# Tuning a minibinder against a CPCC family cysteine-rich protein

The surface covered on the target, a CPCC family cysteine-rich protein from Gammaproteobacteria, is mostly loop, with a few helical residues. It includes a phenylalanine, a cluster of acidic side chains and a glycine-rich stretch. The 89-residue binder meets it with its first helix, three strands and nearby loops.

Target sequence: MCEKKFTCPCCGYKSLELEPPGTFTICEVCDWEDDNVQFHDPDYEGGANLYSLRQAQYKYSEGYRARLHKPAFKKDSSWVQLAKVPEVEAGG

Starting binder: ERYYIELGKELNRRYLEAVESDPELRRAEPRGVNVNPNKERPGTITAAIRVEGELVKVMAPIGADIDDILDELLEKRRRVIRERLRRRQ

Folding the sequences together gives this model.
Amino acid sequence: MCEKKFTCPCCGYKSLELEPPGTFTICEVCDWEDDNVQFHDPDYEGGANLYSLRQAQYKYSEGYRARLHKPAFKKDSSWVQLAKVPEVEAGG
Amino acid sequence: ERYYIELGKELNRRYLEAVESDPELRRAEPRGVNVNPNKERPGTITAAIRVEGELVKVMAPIGADIDDILDELLEKRRRVIRERLRRRQ
């Protein structure tokens, strides 16, 4: 009966059983584990994942393919990858 | 929100330091500590780690001694690792 999937913040596929953050779920597409701290601080290199969210998104975009060819999950068209480097406010 | 972020970062730092310093704990690849509020029980938190794919949780009231949470996380990690080693005997 469960049919609703939620968007993984790392790869953008609707692979999660519960809506992030705070769910402890692991994305079956890119292996990102939902972490409340890393969700709110995308440059934090700690928590459930050793890479930050921004770093993990970049690794996936470069060709990480843990599954045979492509996941059965749908891509969320409203998901947007973070900039490769953090944007700096003027003066930064 | 800020409480969970600060606790999560501190607990994660101390957890990973403890794992790094103990050869038995290092037998499994480390993943850090994930800290979330418990929506079913206001005033409690859940701290979780993953060991050999197994999710291990510690629940505690807000304001609980971070050392107690850390000790329980490390004990549970060691237990999972020892169970795997026992199979190799």

All structures and outcomes here come from computation, with effects judged by interface scores rather than by experiment. Each trial mutates the parent sequence, meaning the best design so far.

## 1. E1N+G32W+N34H+R50F

Binder Glu1 rests on target His40, and Gly32 shares a backbone hydrogen bond with target Gly47. On the strands, Asn34 contacts target Phe24, Asp34, Asp35 and Ala48, while Arg50 forms a salt bridge with target Glu33. The variant scores below the parent sequence and is dropped. It has no reliable pose, so the cause cannot be traced.

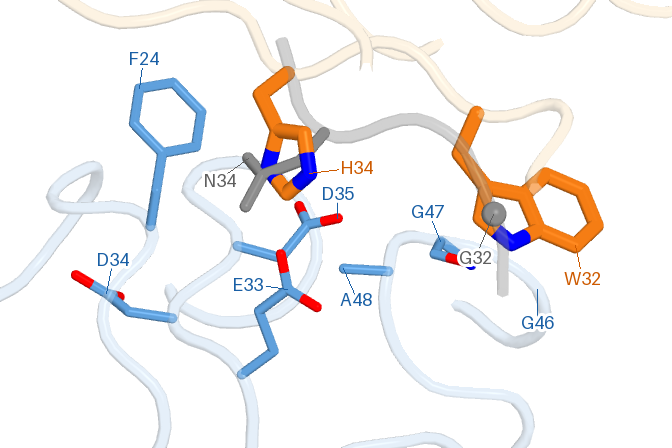
N34H and G32W, with old side chains gray, new ones orange, and target residues including Phe24, Asp35 and Gly47 blue. The close-ups each come from a single predicted structure, whose polar contacts are dashed; the discussion ignores those that don't recur across predictions.

## 2. L55Q

Leu55, on the binder's third strand, lies against target Phe24. Glutamine is predicted to boost binding greatly, and L55Q enters the parent sequence. The new amide hydrogen-bonds to target Glu33 and the Phe24 backbone, probably satisfying polar groups that leucine cannot. Elsewhere, binder Ile5 gains contact with target Val37, and binder Asn12 with target Gly46 and Gly47, while Lys9 loses its salt bridge to target Asp41.

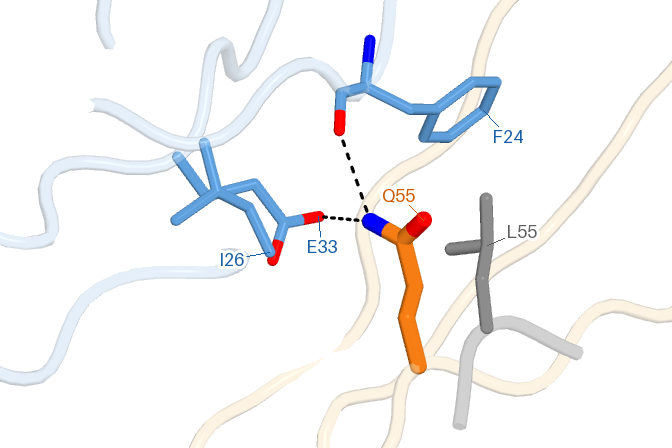
L55Q with target Phe24, Ile26 and Glu33.

## 3. E40N

Binder Glu40 sits in a loop without lasting target contact. The mutation is inferior by the score and is discarded. Asparagine makes no steady contact either, and polar contacts are gained elsewhere, so the contacts do not explain the decline.

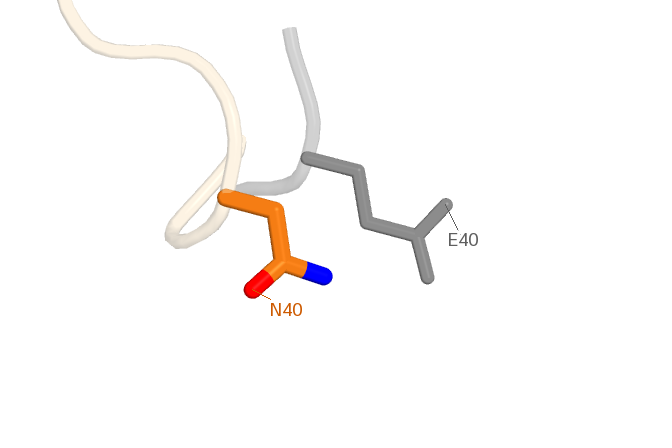
E40N, with no target residue near enough to draw.

## 4. E1Q+N34T+T46L+K57F

Binder Glu1 now has no stable partner. Asn34 hydrogen-bonds to target Glu33 and the Asp34 backbone and, like fellow strand residues Thr46 and Lys57, touches target Phe24. The combination scores above the parent sequence, and all four mutations carry forward.

Gln1 hydrogen-bonds to target His40, Thr34 to target Asp35, and the Val35 backbone to target Asn36. Leu46 and Phe57 plausibly give target Phe24 more hydrophobic surroundings, although no single mutation can be credited.

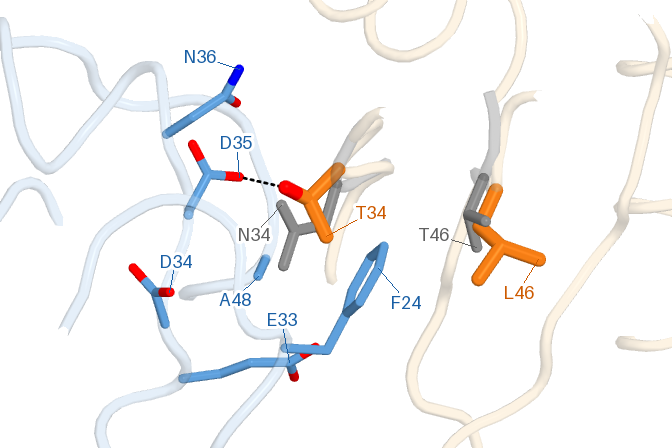
N34T and T46L with target Phe24, Glu33 and Asp35.

## 5. I5T

In the binder's first helix, Ile5 leans on target Val37. Threonine is predicted to diminish binding sharply and is not kept. Smaller and more polar, it hardly reaches that valine, suggesting that hydrophobic contact matters here. Binder Arg31 also loses its salt bridge to target Asp31.

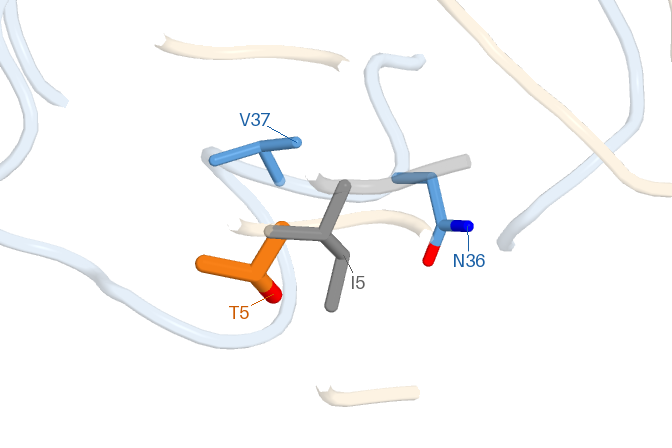
I5T beside target Asn36 and Val37.

## 6. E29T+T34K+R50Q+Q55E

Binder Glu29 touches target Leu50, Thr34 bonds to target Asp35, Arg50 pairs with target Asp31 and Glu33, and Gln55 also bonds to that glutamate. The variant is far inferior by the score, with no dependable pose. Removing a positive charge and adding a negative one beside target Glu33 may contribute.

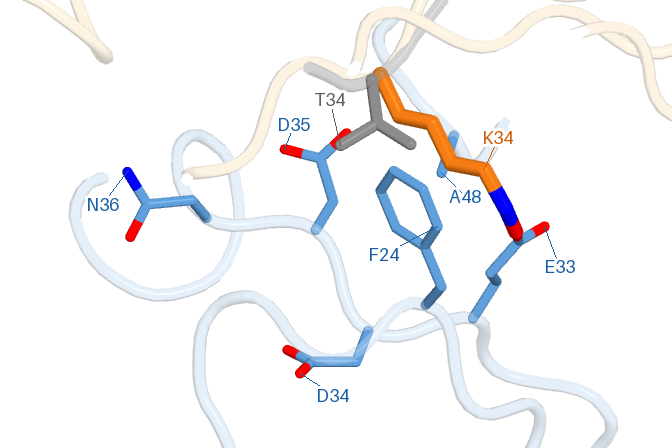
T34K among target Phe24, Asp35 and Ala48.

## 7. K9V

Lys9, in the binder's first helix, lies against target Val37 and Tyr44. The score is essentially unchanged, and lysine stays. Valine keeps both contacts, which suggests that nonpolar contact serves here without a charge.

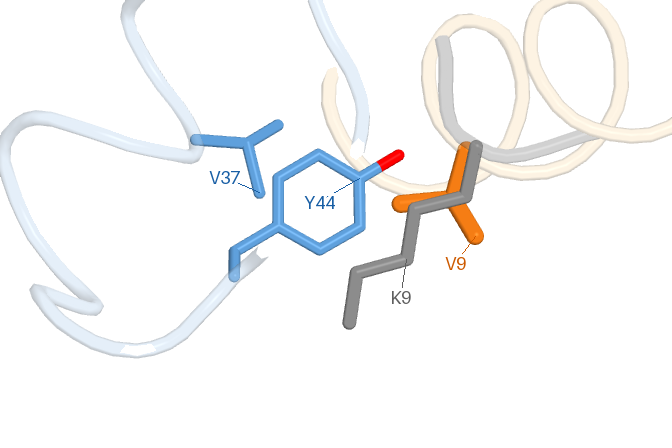
K9V with target Val37 and Tyr44.

## 8. G32R+K39P+F57Y+Q89R

Binder Gly32 bonds to the target Gly47 backbone, Lys39 grazes target Gly22, and Phe57 meets target Phe24. The binder's terminal Gln89 has no steady partner. This set scores far below the parent sequence and cannot be placed with confidence. Arginine may crowd the close backbone approach that glycine allows.

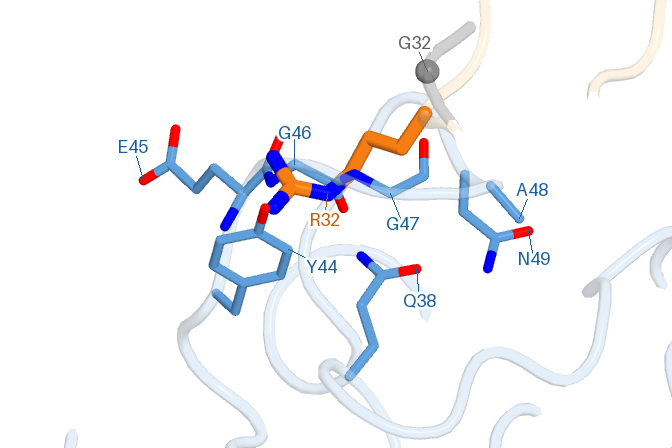
G32R, overlaid on the earlier design's pose, near target Tyr44, Gly47 and Ala48.

## 9. Q1E+N12H+G32P+V33I

Binder Gln1 bonds to target His40, Asn12 and Gly32 both bond to the target Gly47 backbone, and Val33 skims target Asp35, Gly47 and Ala48. Predicted binding is greatly diminished, and the pose is uncertain. Proline restricts the backbone and lacks an amide hydrogen, so it could disturb the pairing with target Gly47, though it is not tested alone.

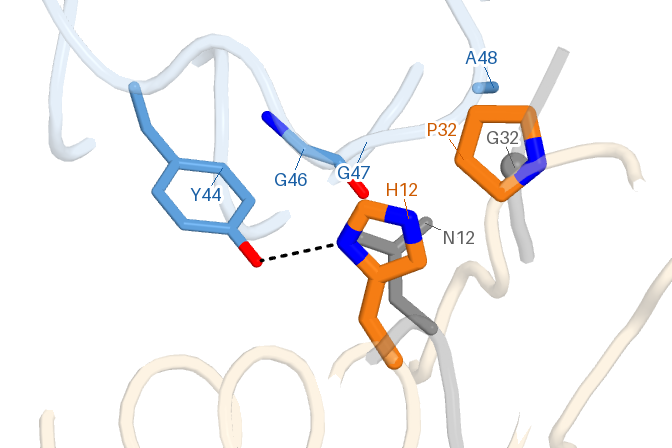
N12H and G32P with target Tyr44, Gly46 and Gly47.

## 10. I5H+T34S+K39R+R50Q

Binder Ile5 contacts target Val37, Thr34 bonds to target Asp35, Lys39 brushes target Gly22, and Arg50 bridges target Asp31 and Glu33. By the score, the result is much inferior.

His5 gains a hydrogen bond to target Asp41, and Arg39 bonds to the backbone of target Glu19 and Pro21. However, Ser34 lacks the bond to target Asp35, and Gln50 retains a hydrogen bond to target Glu33 but neither salt bridge. The losses seem to outweigh the new bonds.

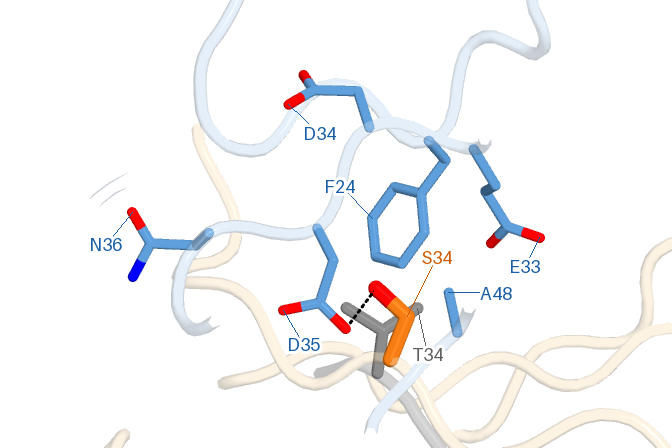
T34S with target Phe24, Asp35 and Ala48.

## 11. K9A+R31E+N36L+F57Y

Binder Lys9 touches target Val37 and Tyr44, Arg31 pairs with target Asp31, and binder Asn36 and Phe57 both meet target Phe24. The variant falls far below the parent sequence in score and has no trustworthy pose. Reversing the charge next to target Asp31 is one plausible cause.

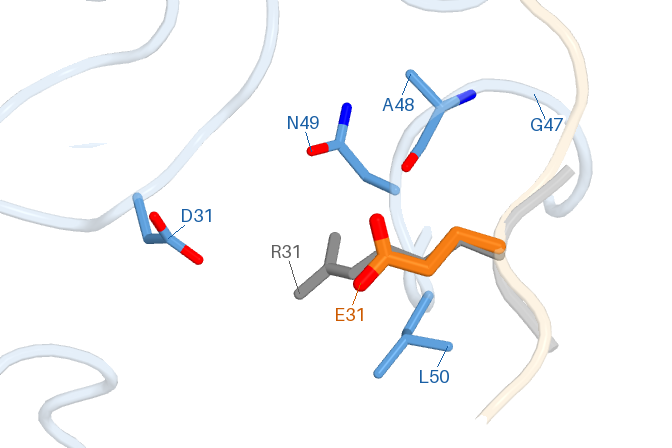
R31E, superimposed on the earlier design's pose, near target Asp31, Ala48 and Leu50.

## 12. I5A+N36F+K39D+R50I

Binder Ile5 sits against target Val37, binder Asn36 against target Gly22 and Phe24, and Lys39 just reaches that glycine. Arg50 engages target Ile26, Asp31 and Glu33. These mutations are predicted to diminish binding severely, leaving no convincing pose. Alanine offers less hydrophobic surface and isoleucine cannot form salt bridges, either of which could matter.

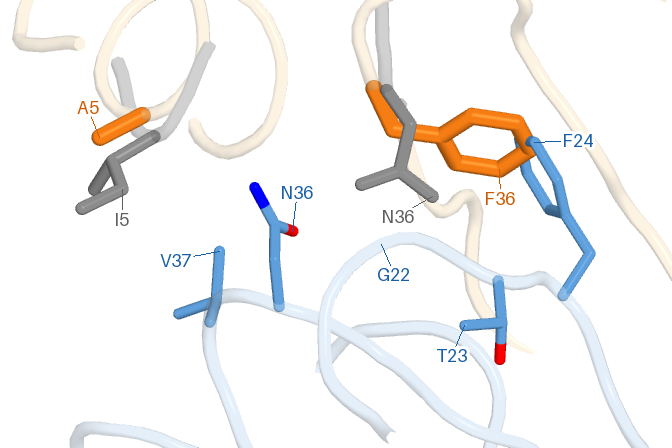
N36F and I5A, placed on the earlier design's pose, with target Gly22, Phe24 and Val37.

## 13. Q1H+V33K+K39E+L46I

Binder Gln1 bonds to target His40 and Leu46 rests on target Phe24, while the binder's loop residues Val33 and Lys39 make only glancing contact. The set scores far below the parent sequence. No reliable pose emerges to show whether the altered charges or something else is responsible.

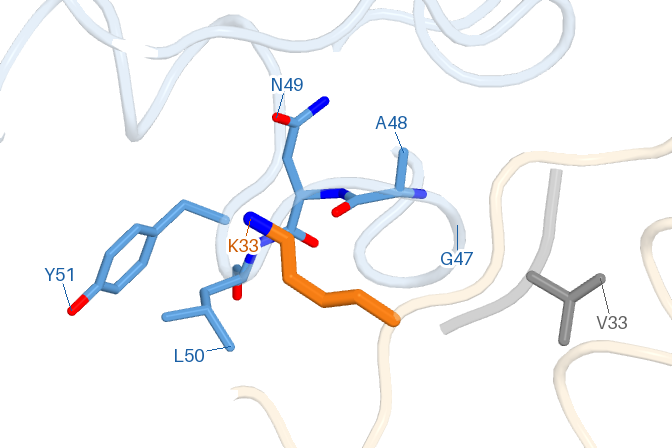
V33K, laid onto the earlier design's pose, near target Gly47, Ala48 and Leu50.

## 14. N36S

Asn36, on the binder's first strand, nestles against target Gly22 and Phe24. Serine proves far inferior by the score and is rejected. It keeps both contacts and adds a hydrogen bond to the target Gly22 backbone, but binder Asn12 loses target Gly46 and Gly47, and Arg31 loses its salt bridge. The smaller side chain may let the binder settle differently, at a cost elsewhere.

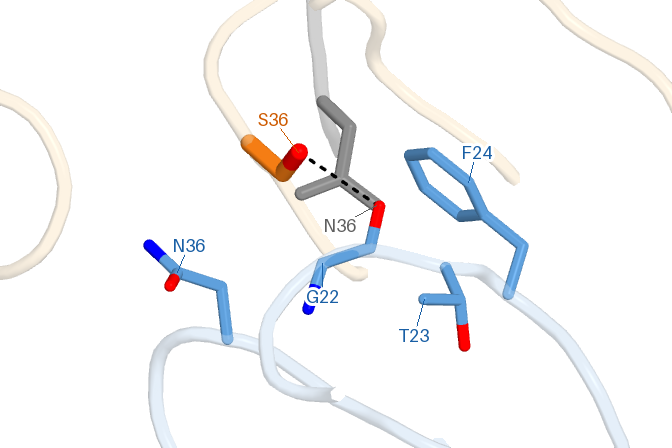
N36S with target Gly22, Thr23, Phe24 and Asn36.

## 15. I5Y

Binder Ile5, the helix residue touching target Val37, becomes tyrosine. The two designs score about level, so isoleucine remains. Tyrosine preserves the contact, consistent with a need for nonpolar bulk more than a particular shape. Binder Asn12 shifts its hydrogen bond to the target Gly46 backbone, and Thr34 loses its bond to target Asp35.

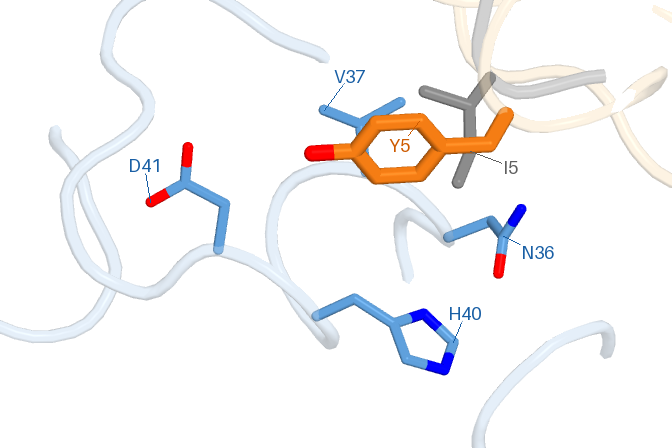
I5Y with target Asn36, Val37, His40 and Asp41.

## 16. Y4H+K9V+E29R+F57L

Binder Tyr4 grazes target Asn36, Lys9 contacts target Val37 and Tyr44, Glu29 touches target Leu50, and Phe57 lies on target Phe24. Binding is predicted to diminish greatly. The first three positions keep their contacts, whereas Leu57 has no steady partner. Since K9V alone is neutral, the lost aromatic contact is a reasonable suspect, though Y4H and E29R may contribute.

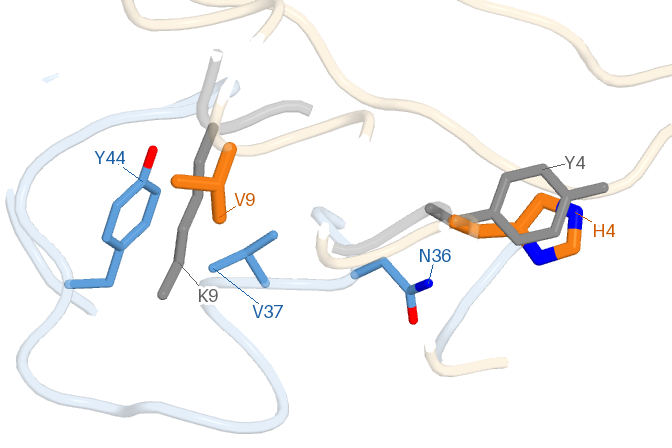
K9V and Y4H with target Asn36, Val37 and Tyr44.

## 17. P30M+T34R+V35H+R50K

Binder Pro30 rests on target Leu50, Thr34 fits among target Phe24, Asp35 and Ala48, the Val35 backbone bonds to target Asn36, and Arg50 pairs with target Asp31 and Glu33. The variant scores far below the parent sequence, and its pose is unresolved. Arginine may be too large at position 34, and lysine may not reproduce the bonding of arginine at 50.

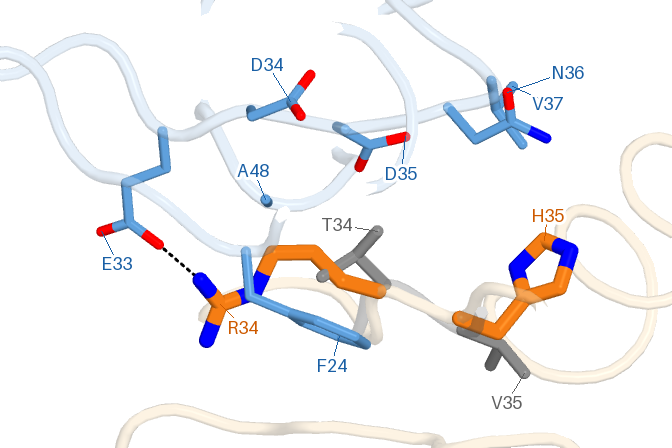
T34R and V35H with target Phe24, Asp35 and Asn36.

## 18. F57I

Phe57, on the binder's third strand, presses against target Phe24. Isoleucine is far inferior by the score. It makes no lasting target contact, and binder Val35 loses its backbone bond to target Asn36. As with leucine here, hydrophobicity alone appears insufficient without the ring's reach.

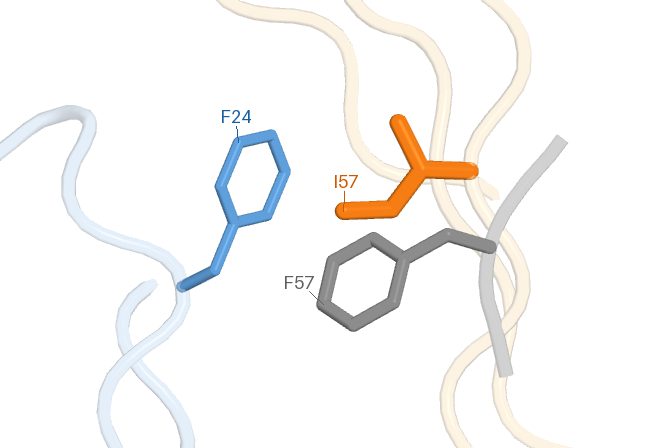
F57I beside target Phe24.

## 19. Y4F+N12S+R31M+G32R

Binder Tyr4 lightly touches target Asn36, Asn12 and Gly32 bond to the target Gly47 backbone, and Arg31 engages target Asp31, Ala48 and Leu50. The combination is predicted to diminish binding markedly, with no credible pose. Losing the charge at 31 and adding bulk at 32 could both unsettle this binder loop.

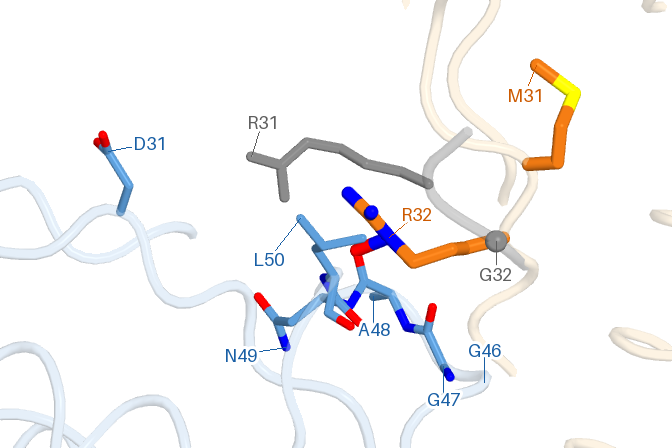
G32R and R31M with target Asp31, Gly47 and Leu50.

## The resulting design

The best design is that of trial 4, carrying E1Q+N34T+T46L+L55Q+K57F. It scores far above the starting binder, and its interface is predicted with confidence.

Final sequence: QRYYIELGKELNRRYLEAVESDPELRRAEPRGVTVNPNKERPGTILAAIRVEGEQVFVMAPIGADIDDILDELLEKRRRVIRERLRRRQ

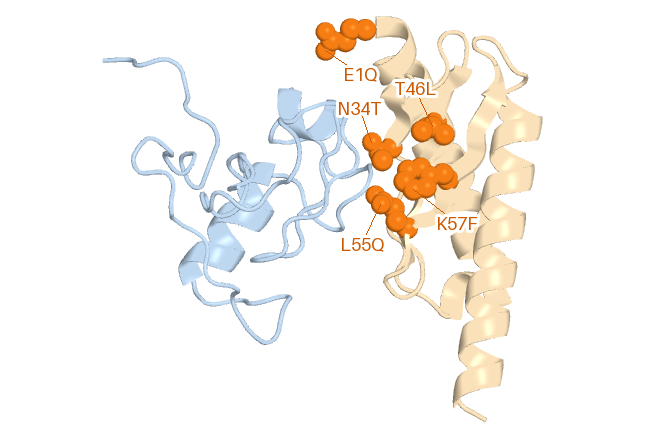
The whole final complex, with the target pale blue, the binder pale orange, and side chains that differ from the start as orange spheres.

## What this target wants

Around target Phe24, the predictions favor nonpolar contact from binder Leu46, Ala48 and Phe57, with an aromatic ring preferred at 57. At binder position 55 they favor glutamine, which bonds to target Glu33 and the Phe24 backbone and is the only improvement isolated to one mutation. Binder position 36 prefers asparagine to serine.

Opposite target Asp31 and Glu33, the favored design keeps arginines at 31 and 50. It also has glycine at 32, against the target Gly47 backbone, and a compact threonine at 34. These preferences are less certain, because those positions change only in combinations. Against target Val37, binder position 5 accepts isoleucine or tyrosine, and position 9 lysine or valine.

The predictions argue against a small polar residue at binder position 5 or an aliphatic one at 57 and, more tentatively, against replacing Gly32, enlarging residue 34 or removing either arginine. Extra hydrogen bonds alone are a poor guide, since several variants gain them and still score below the parent sequence.